Minibinder design against Protein yippee-like

The target is Protein yippee-like from Protostomia, possibly a single domain of it: MGRTFLTHMGGIRIYSCANCETPLTNRAELISTRFTGATGRAFLFDKVVNIGFSEVQDRVMLTGRHMVRDVSCKNCGAKLGWIYEFANEESQRYKEGKVILERALVTESEGFEENPPPPPKPTPFPNMPQHIQ

The starting design is an 84-residue minibinder: GGSSILEKFEAPSPEEFRKILEYDREYQDKEQDMQILAYLLEYGSEELKEIIREVRPDLVEEIYERLKNDPEFQARYRAFAARQ

Co-folded model of the target and the binder:
């Protein structure tokens, strides 16, 4: 069996899988801390790497119909959060293609700024969350 | 202030509503949910209000605190409620 191919995004604040320490994303990609998952608080990120996806799930939420997939660590298979595939309500479409990682299922660590800075994130709405320290 | 607020909320059946609230620990935008729940605590059927108080007493407490003490939440809630 060949080795699992992993990607590293760089950055100085790295979020990694709590189970196997595989790097997933960095604080520059963080969009919002106002989400909730099964383990508690959850963070919405613009770009996350080294993840796999479940089958799609059709969910009816207070904010309308959504389709989501559970997200797992590509290296160890641990569940990490979910991705929004579709949101029926226009006001919810900003989440499509974005990944939630549950705070309890990841760890944050120091990285190095070895790569060019990531591109500026789009500003989807005026109340964009502040970066988490 | 984003533009993520629903124009109108249509309540599901009490049975579906209970299931949605039991899953509000997953896949949820908490700020939007709290505005919807605040609306239902004021204007919803007694059955829906009882479900909210039973399943998420923690959110009920937070909603009343913010309605009392958070002017930004108050303004968003009043705009939301006026559209219903």
């Amino acid at each position: 069996m060949g080795r699992t191919f992993l990607t590293h995004m760089g950055g100085i604040r790295i979020y990694s899988c709590a189970n196997c320490e595989t790097p997933l994303t960095n604080r520059a990609e963080l969009i919002s801390t106002r989400f909730t998952g099964a383990t508690g608080r959850a963070f919405l990120f613009d770009k996350v790497v080294n993840i796999g996806f479940s089958e799609v799930q059709d969910r009816v939420m207070l904010t309308g119909r959504h389709m989501v997939r559970d997200v797992s660590c590509k290296n160890c298979g641990a569940k990490l959060g979910w991705i929004y595939e579709f949101a029926n309500e226009e006001s919810q479409r900003y989440k499509e293609g974005k990944v939630i990682l549950e705070r309890a299922l990841v760890t944050e660590s120091e990285g190095f700024e070895e790569n060019p800075p990531p591109p500026p994130k789009p500003t989807p709405f005026p109340n964009m969350p502040q970066h988490i320290q | 202030g984003g533009s993520s607020i629903l124009e109108k909320f249509e309540a599901p059946s009490p049975e579906e509503f209970r299931k949605i609230l039991e899953y509000d620990r997953e896949y949820q935008d908490k700020e939007q949910d709290m505005q919807i729940l605040a609306y239902l605590l004021e204007y919803g059927s007694e059955e829906l209000k009882e479900i909210i108080r039973e399943v998420r007493p923690d959110l009920v407490e937070e909603i009343y605190e913010r309605l009392k003490n958070d002017p930004e939440f108050q303004a968003r809630y009043r705009a939301f409620a006026a559209r219903q």

Structures and binding changes reflect a model's prediction of each variant's interface, not measurement.

The first mutant is Asp29Val. In the starting design, which serves as the initial working design, this binder loop residue lies against target Phe35 and hydrogen-bonds to target Tyr94. The edit is predicted to be deleterious and is dropped. The mutant cannot be placed reliably on the target, so its contacts are unknown, but a valine side chain cannot hydrogen-bond, which may account for the loss.

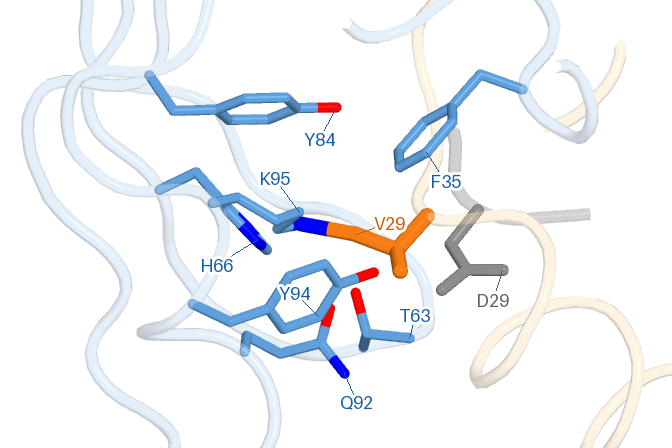
Asp29Val, with the old side chain in gray, the new one in orange, and target residues including Phe35, Tyr94 and Lys95 in blue. In every panel, a dashed line is a polar contact in that particular model; the text follows the consensus of the predictions, so the two can differ.

Tyr27Ile changes another residue in that loop. Tyr27 contacts target Arg59, Met61, Val68 and Trp82, hydrogen-bonds to Asp70, and makes backbone hydrogen bonds with Thr36 and Tyr84. This mutant scores below the working design and is set aside. Its binding mode is uncertain. Isoleucine is hydrophobic, but probably cannot replace both a broad ring and a hydroxyl.

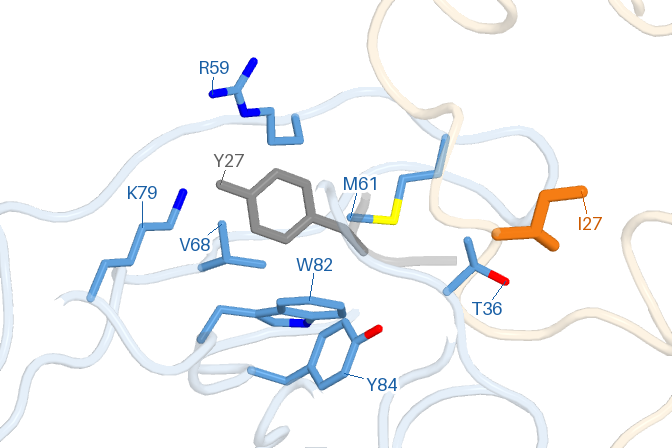
Tyr27Ile laid onto the earlier design's pose, near target Met61, Val68 and Trp82.

Tyr23Asn/Asp33Asn alters two binder helices. Tyr23 in helix 2 grazes target Arg59, and Asp33 in helix 3 rests against target Leu62. The pair is predicted to be deleterious, and neither edit is kept. No dependable arrangement of the complex emerges, and the cost could come from removing the ring, the charge or both.

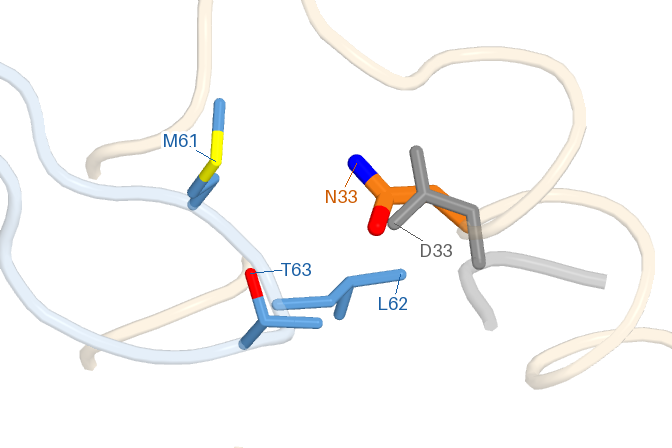
Asp33Asn beside target Met61, Leu62 and Thr63.

Asp24Phe puts an aromatic ring at a helix 2 position that has no consistent contact with the target. The result scores below the working design, so Asp24 stays. The position of the binder is unresolved, and the contacts offer no explanation.

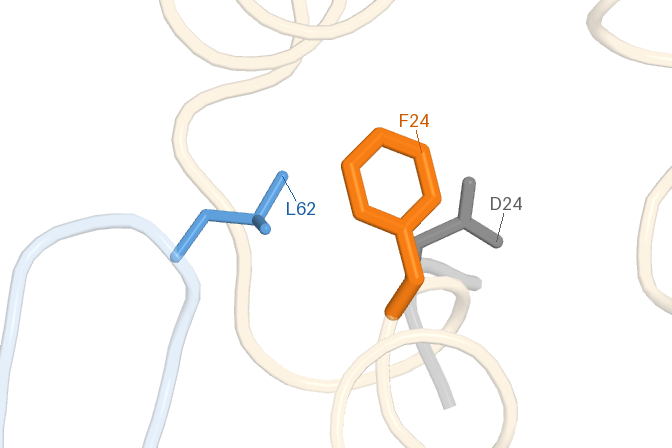
Asp24Phe with target Leu62.

Tyr27Val/Gln28Val replaces adjacent loop residues that both pair with the backbone of target Thr36. Tyr27 also has its bond to target Asp70 and its packing around Met61 and Trp82. The prediction is deleterious, and both edits are discarded. New contacts cannot be assigned with confidence. Losing the tyrosine is a plausible cause, given Tyr27Ile, although this mutant does not separate the edits.

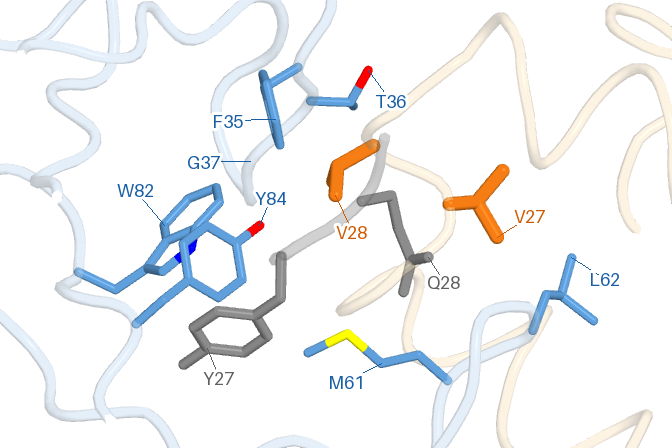
Tyr27Val/Gln28Val laid onto the earlier design's pose, near target Thr36, Met61 and Trp82.

Tyr27Leu puts a differently branched side chain in place of the tyrosine that reaches target Met61, Asp70 and Trp82. It scores below the working design and is not kept. The model settles on no clear binding mode. Since leucine and isoleucine both fall short, the missing ring or hydroxyl seems to matter more than where the side chain branches.

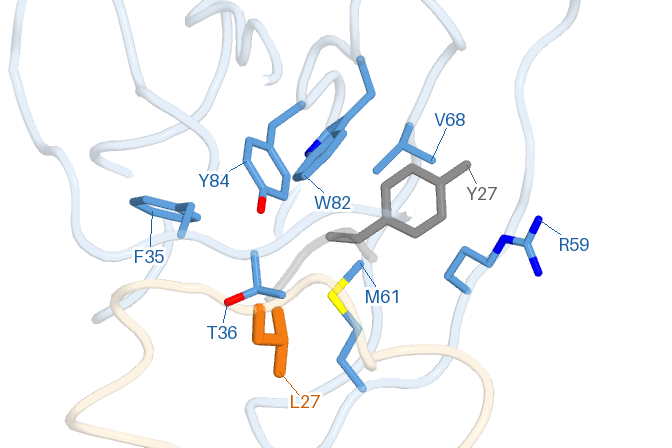
Tyr27Leu laid onto the earlier design's pose, near target Arg59, Met61 and Trp82.

Gly2Leu adds a side chain near the binder's N-terminus, where the glycine makes no lasting target contact. This edit is predicted to be deleterious and is dropped. Placement is again unreliable, and the contacts do not explain why. Such sensitivity suggests that the starting complex is easily unsettled in the model, so the preceding chemical explanations deserve caution.

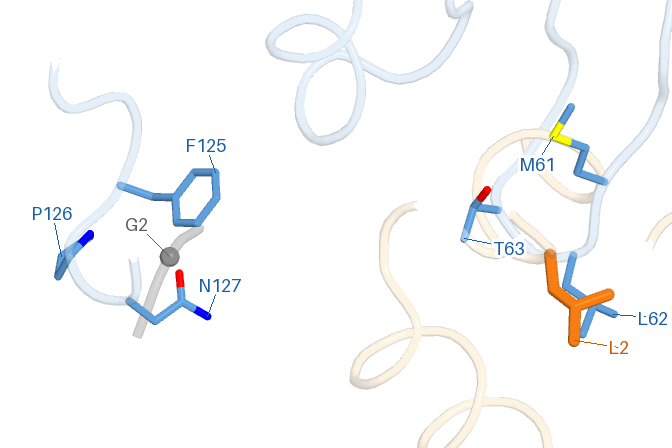
Gly2Leu laid onto the earlier design's pose, with target Leu62, Phe125 and Pro126.

Gln32Thr/Leu37Ile changes helix 3, where Gln32 touches target Thr63 and Leu37 touches target Leu62. The mutant scores above the working design and replaces it. Thr32 and Ile37 keep the same partners, while binder Glu26 loses contact with target Gly37. The beta-branched side chains may fit this surface more closely, but neither edit can be credited alone.

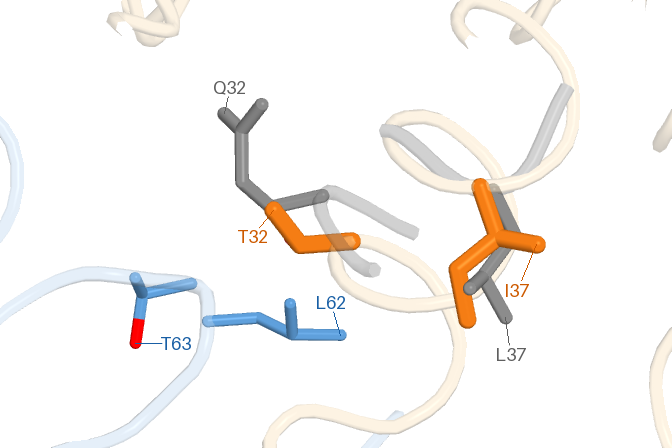
Gln32Thr/Leu37Ile against target Leu62 and Thr63.

Ile36Tyr/Ile37Ala enlarges one helix 3 residue and shrinks its neighbor, both of which lean on target Leu62. The combination is predicted to be strongly deleterious, so both isoleucines remain. There is no trustworthy structure to inspect. Tyrosine might crowd Leu62, alanine might leave it uncovered, or both could contribute.

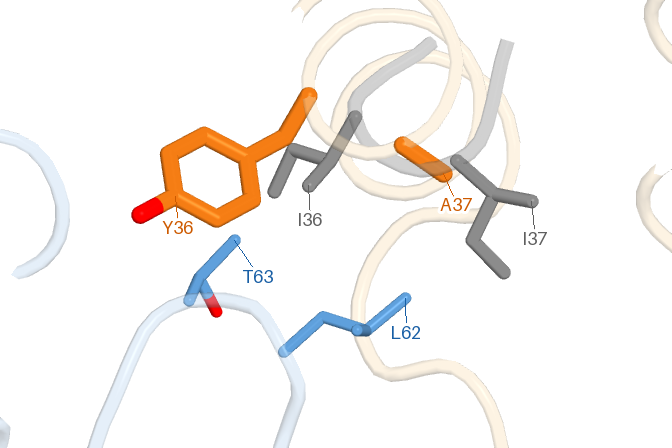
Ile36Tyr/Ile37Ala with target Leu62 and Thr63.

Pro12Tyr sits in the loop after helix 1, where the proline has no regular target partner. The edit is predicted to be beneficial and joins the working design. Tyr12 lies against target Val60, and the binder shifts. Its Lys8 gains a salt bridge with target Glu89, and its Phe9 and Tyr23 settle against target Leu62 and Arg59, respectively. In exchange, binder Phe17, Glu26 and Tyr27 lose their respective contacts with target Leu62, Ala38 and Arg59. Covering the hydrophobic valine with a ring probably helps, though the gain may belong to the whole rearrangement.

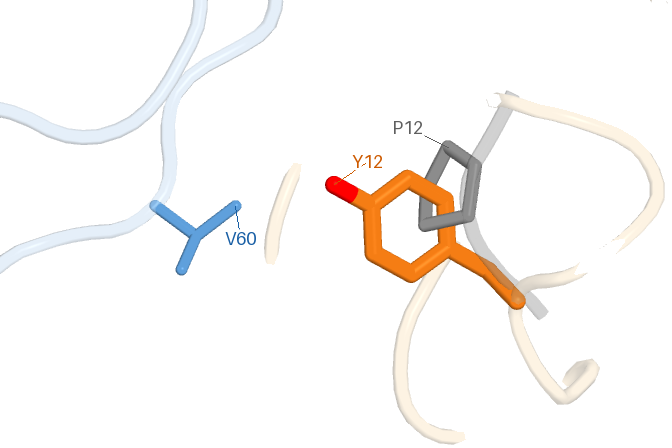
Pro12Tyr near target Val60, with the old binder laid onto the new pose.

Glu31Tyr/Ile36Phe introduces two aromatic residues into helix 3. Glu31 contacts target Arg34, and Ile36 now meets both target Leu62 and Thr63. This mutant scores far below the working design and is discarded. Its docking is too uncertain to read. A ring at position 36 is shared with Ile36Tyr/Ile37Ala, hinting at limited room, but removing a negative charge beside Arg34 could also be responsible.

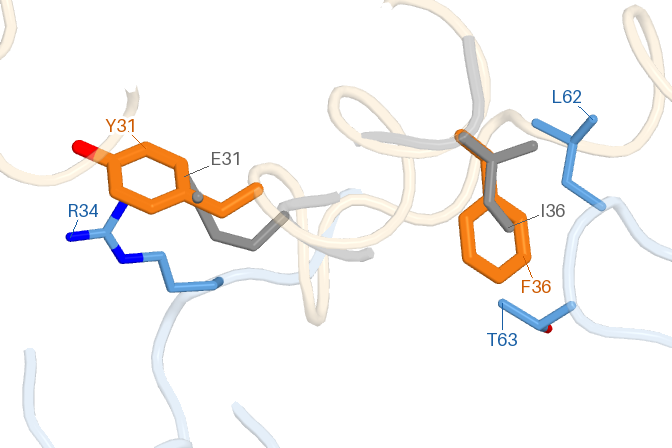
Glu31Tyr/Ile36Phe laid onto the earlier design's pose, with target Arg34, Leu62 and Thr63.

Tyr27Val is next made on its own. In the working design, the tyrosine lies against target Met61 and Trp82 and hydrogen-bonds to Asp70. The predicted effect is strongly deleterious, and Tyr27 is retained. Val27 only brushes target Tyr84. Binder Asp29 also loses its contact with target Phe35 and its salt bridge with Lys95, and binder Glu31 leaves target Arg34. The tyrosine therefore appears to hold the neighboring stretch of binder in place.

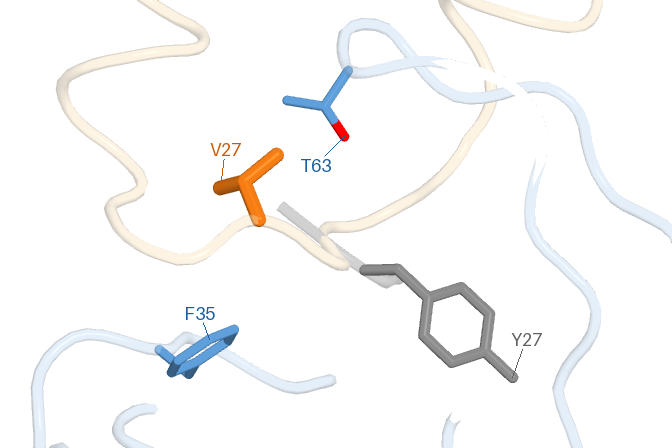
Tyr27Val with target Phe35 and Thr63, the old binder laid onto the new pose.

Lys30Tyr lies at the start of helix 3. The lysine makes a backbone hydrogen bond with target Arg34 and rests along Phe35 and Thr36. Tyrosine scores above the working design and is carried forward. It preserves the backbone bond and the Phe35 contact without adding a partner. An aromatic ring may suit Phe35 better than a flexible lysine does, and removing a positive charge near Arg34 may also help.

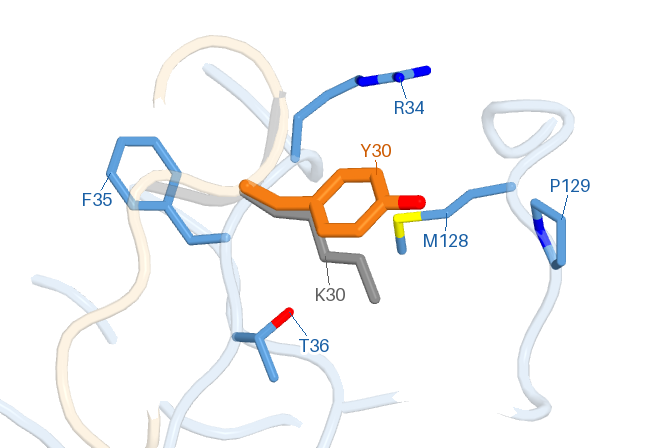
Lys30Tyr beside target Arg34, Phe35 and Thr36.

Gln28Gly removes a loop side chain. Gln28 pairs with the backbone of target Thr36, and also touches and makes a further hydrogen bond to that residue. The edit is predicted to be beneficial and enters the working design. Gly28 keeps only the backbone pairing, binder Arg25 gains a backbone hydrogen bond with target Ala38, and binder Glu31 loses a salt bridge with target Arg34. Glycine's conformational freedom may let the two main chains align better, outweighing the lost side-chain contacts.

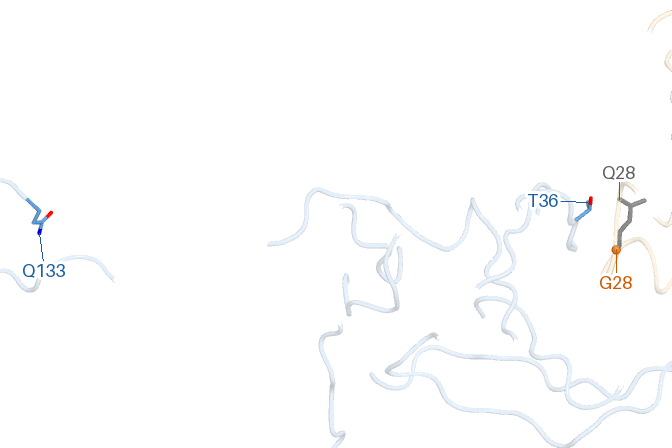
Gln28Gly with target Thr36 and Gln133.

Asp24Leu/Glu31Asp changes two acidic residues. Asp24 in helix 2 by now contacts target Leu62, while Glu31 in helix 3 lies against target Arg34. The pair scores far below the working design and is dropped. Leu24 still touches Leu62, and Asp31 adds a salt bridge with Arg34. However, binder Tyr30 trades target Phe35 for Arg34, and binder Asp29 loses target Thr63. The disturbed packing may cost more than the salt bridge returns, although either edit could be the cause.

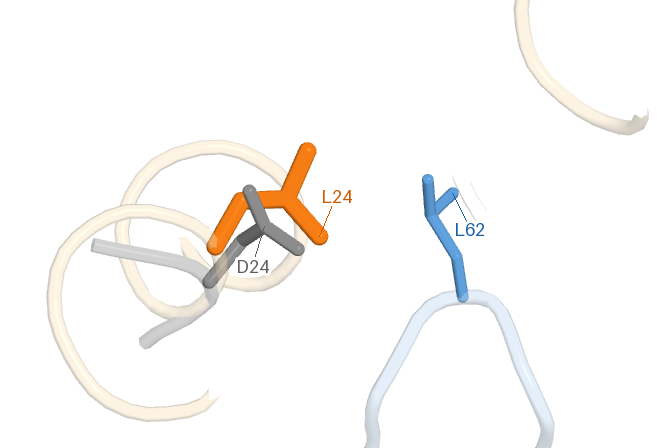
Asp24Leu next to target Leu62.

Glu26Thr alters a helix 2 residue that only skims target Thr36, Gly37, Ala38 and Trp82. It is predicted to be neutral, and the working design keeps Glu26. Threonine makes the same faint contacts, suggesting that neither side chain contributes much here.

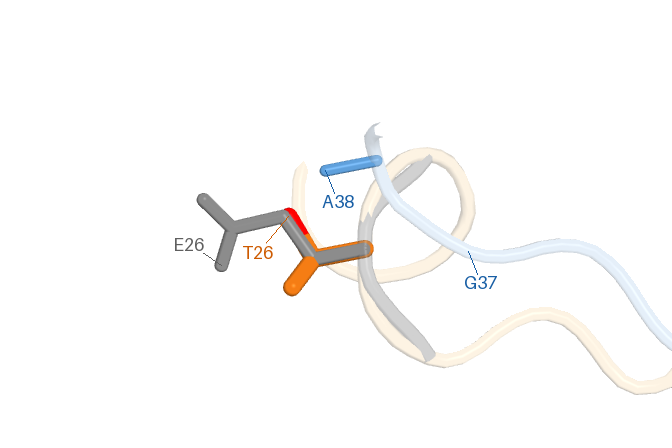
Glu26Thr near target Gly37 and Ala38.

Asp33Gln lengthens and neutralizes a helix 3 residue that sits against target Leu62. The prediction is strongly deleterious, so Asp33 stays. Gln33 makes only glancing contact with target Thr36 and Leu62. Binder Leu21 gains contact with target Leu62, and binder Asp24 reaches target Met61 and the Leu62 backbone. Meanwhile, binder Tyr12, Arg25 and Asp29 lose their respective links to target Val60, Ala38 and Thr63. The edit seems to reseat the binder unfavorably. Asparagine here was also part of a deleterious mutant, so charge may matter as well as length.

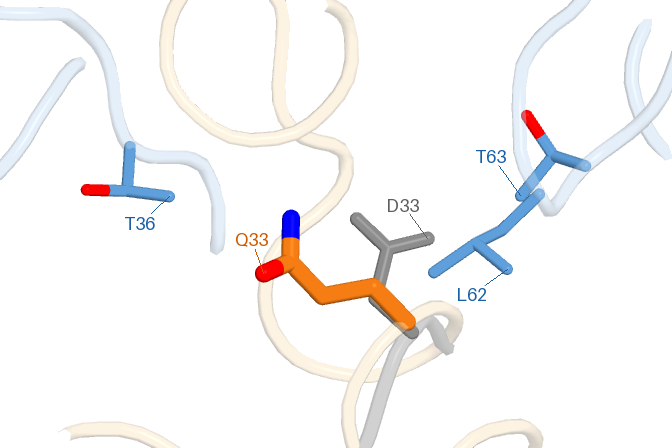
Asp33Gln with target Thr36, Leu62 and Thr63.

The best design overall carries Pro12Tyr/Gln28Gly/Lys30Tyr/Gln32Thr/Leu37Ile. It scores far above the starting design, and its interface is predicted with confidence. Its sequence is: GGSSILEKFEAYSPEEFRKILEYDREYGDYETDMQIIAYLLEYGSEELKEIIREVRPDLVEEIYERLKNDPEFQARYRAFAARQ

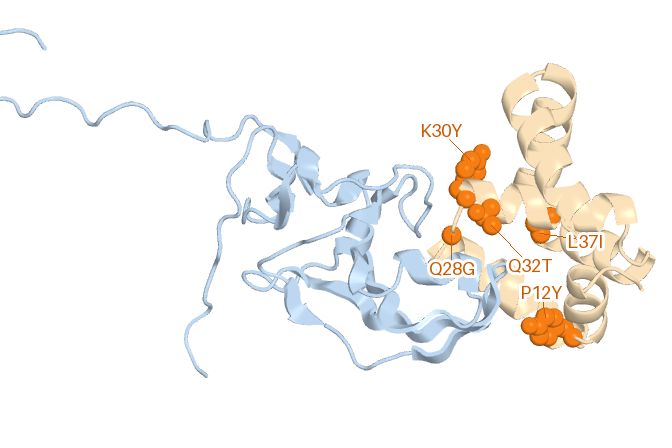
The whole final complex, with the target in pale blue, the binder in pale orange and the side chains that differ from the start as orange spheres.

The predictions favor a binder that lays its main chain along target Arg34, Thr36 and Ala38, using positions 30, 28 and 25 for backbone hydrogen bonds. Within this stretch they favor tyrosine at 27, which fits against target Met61, Val68 and Trp82 and hydrogen-bonds to Gln57 and Asp70. They also prefer glycine at 28, aspartate at 29 facing target Lys95, and tyrosine at 30 against target Phe35 and Thr36.

The other favored feature is a close fit around target Leu62. Binder Phe9, Ile20, Ile36 and Ile37 supply hydrophobic cover, with Asp24 and Asp33 alongside and Thr32 on target Thr63. Binder Tyr12 extends the cover to target Val60, and binder Lys8 pairs with target Glu89.

The predictions disfavor aliphatic replacements for binder Tyr27, valine at 29 and glutamine at 33. Aromatic residues at 36 and hydrophobic ones at 24 also look unpromising, though that evidence comes mostly from paired edits. An added contact or salt bridge is not expected to improve binding if it comes at the expense of the surrounding packing and backbone pairing.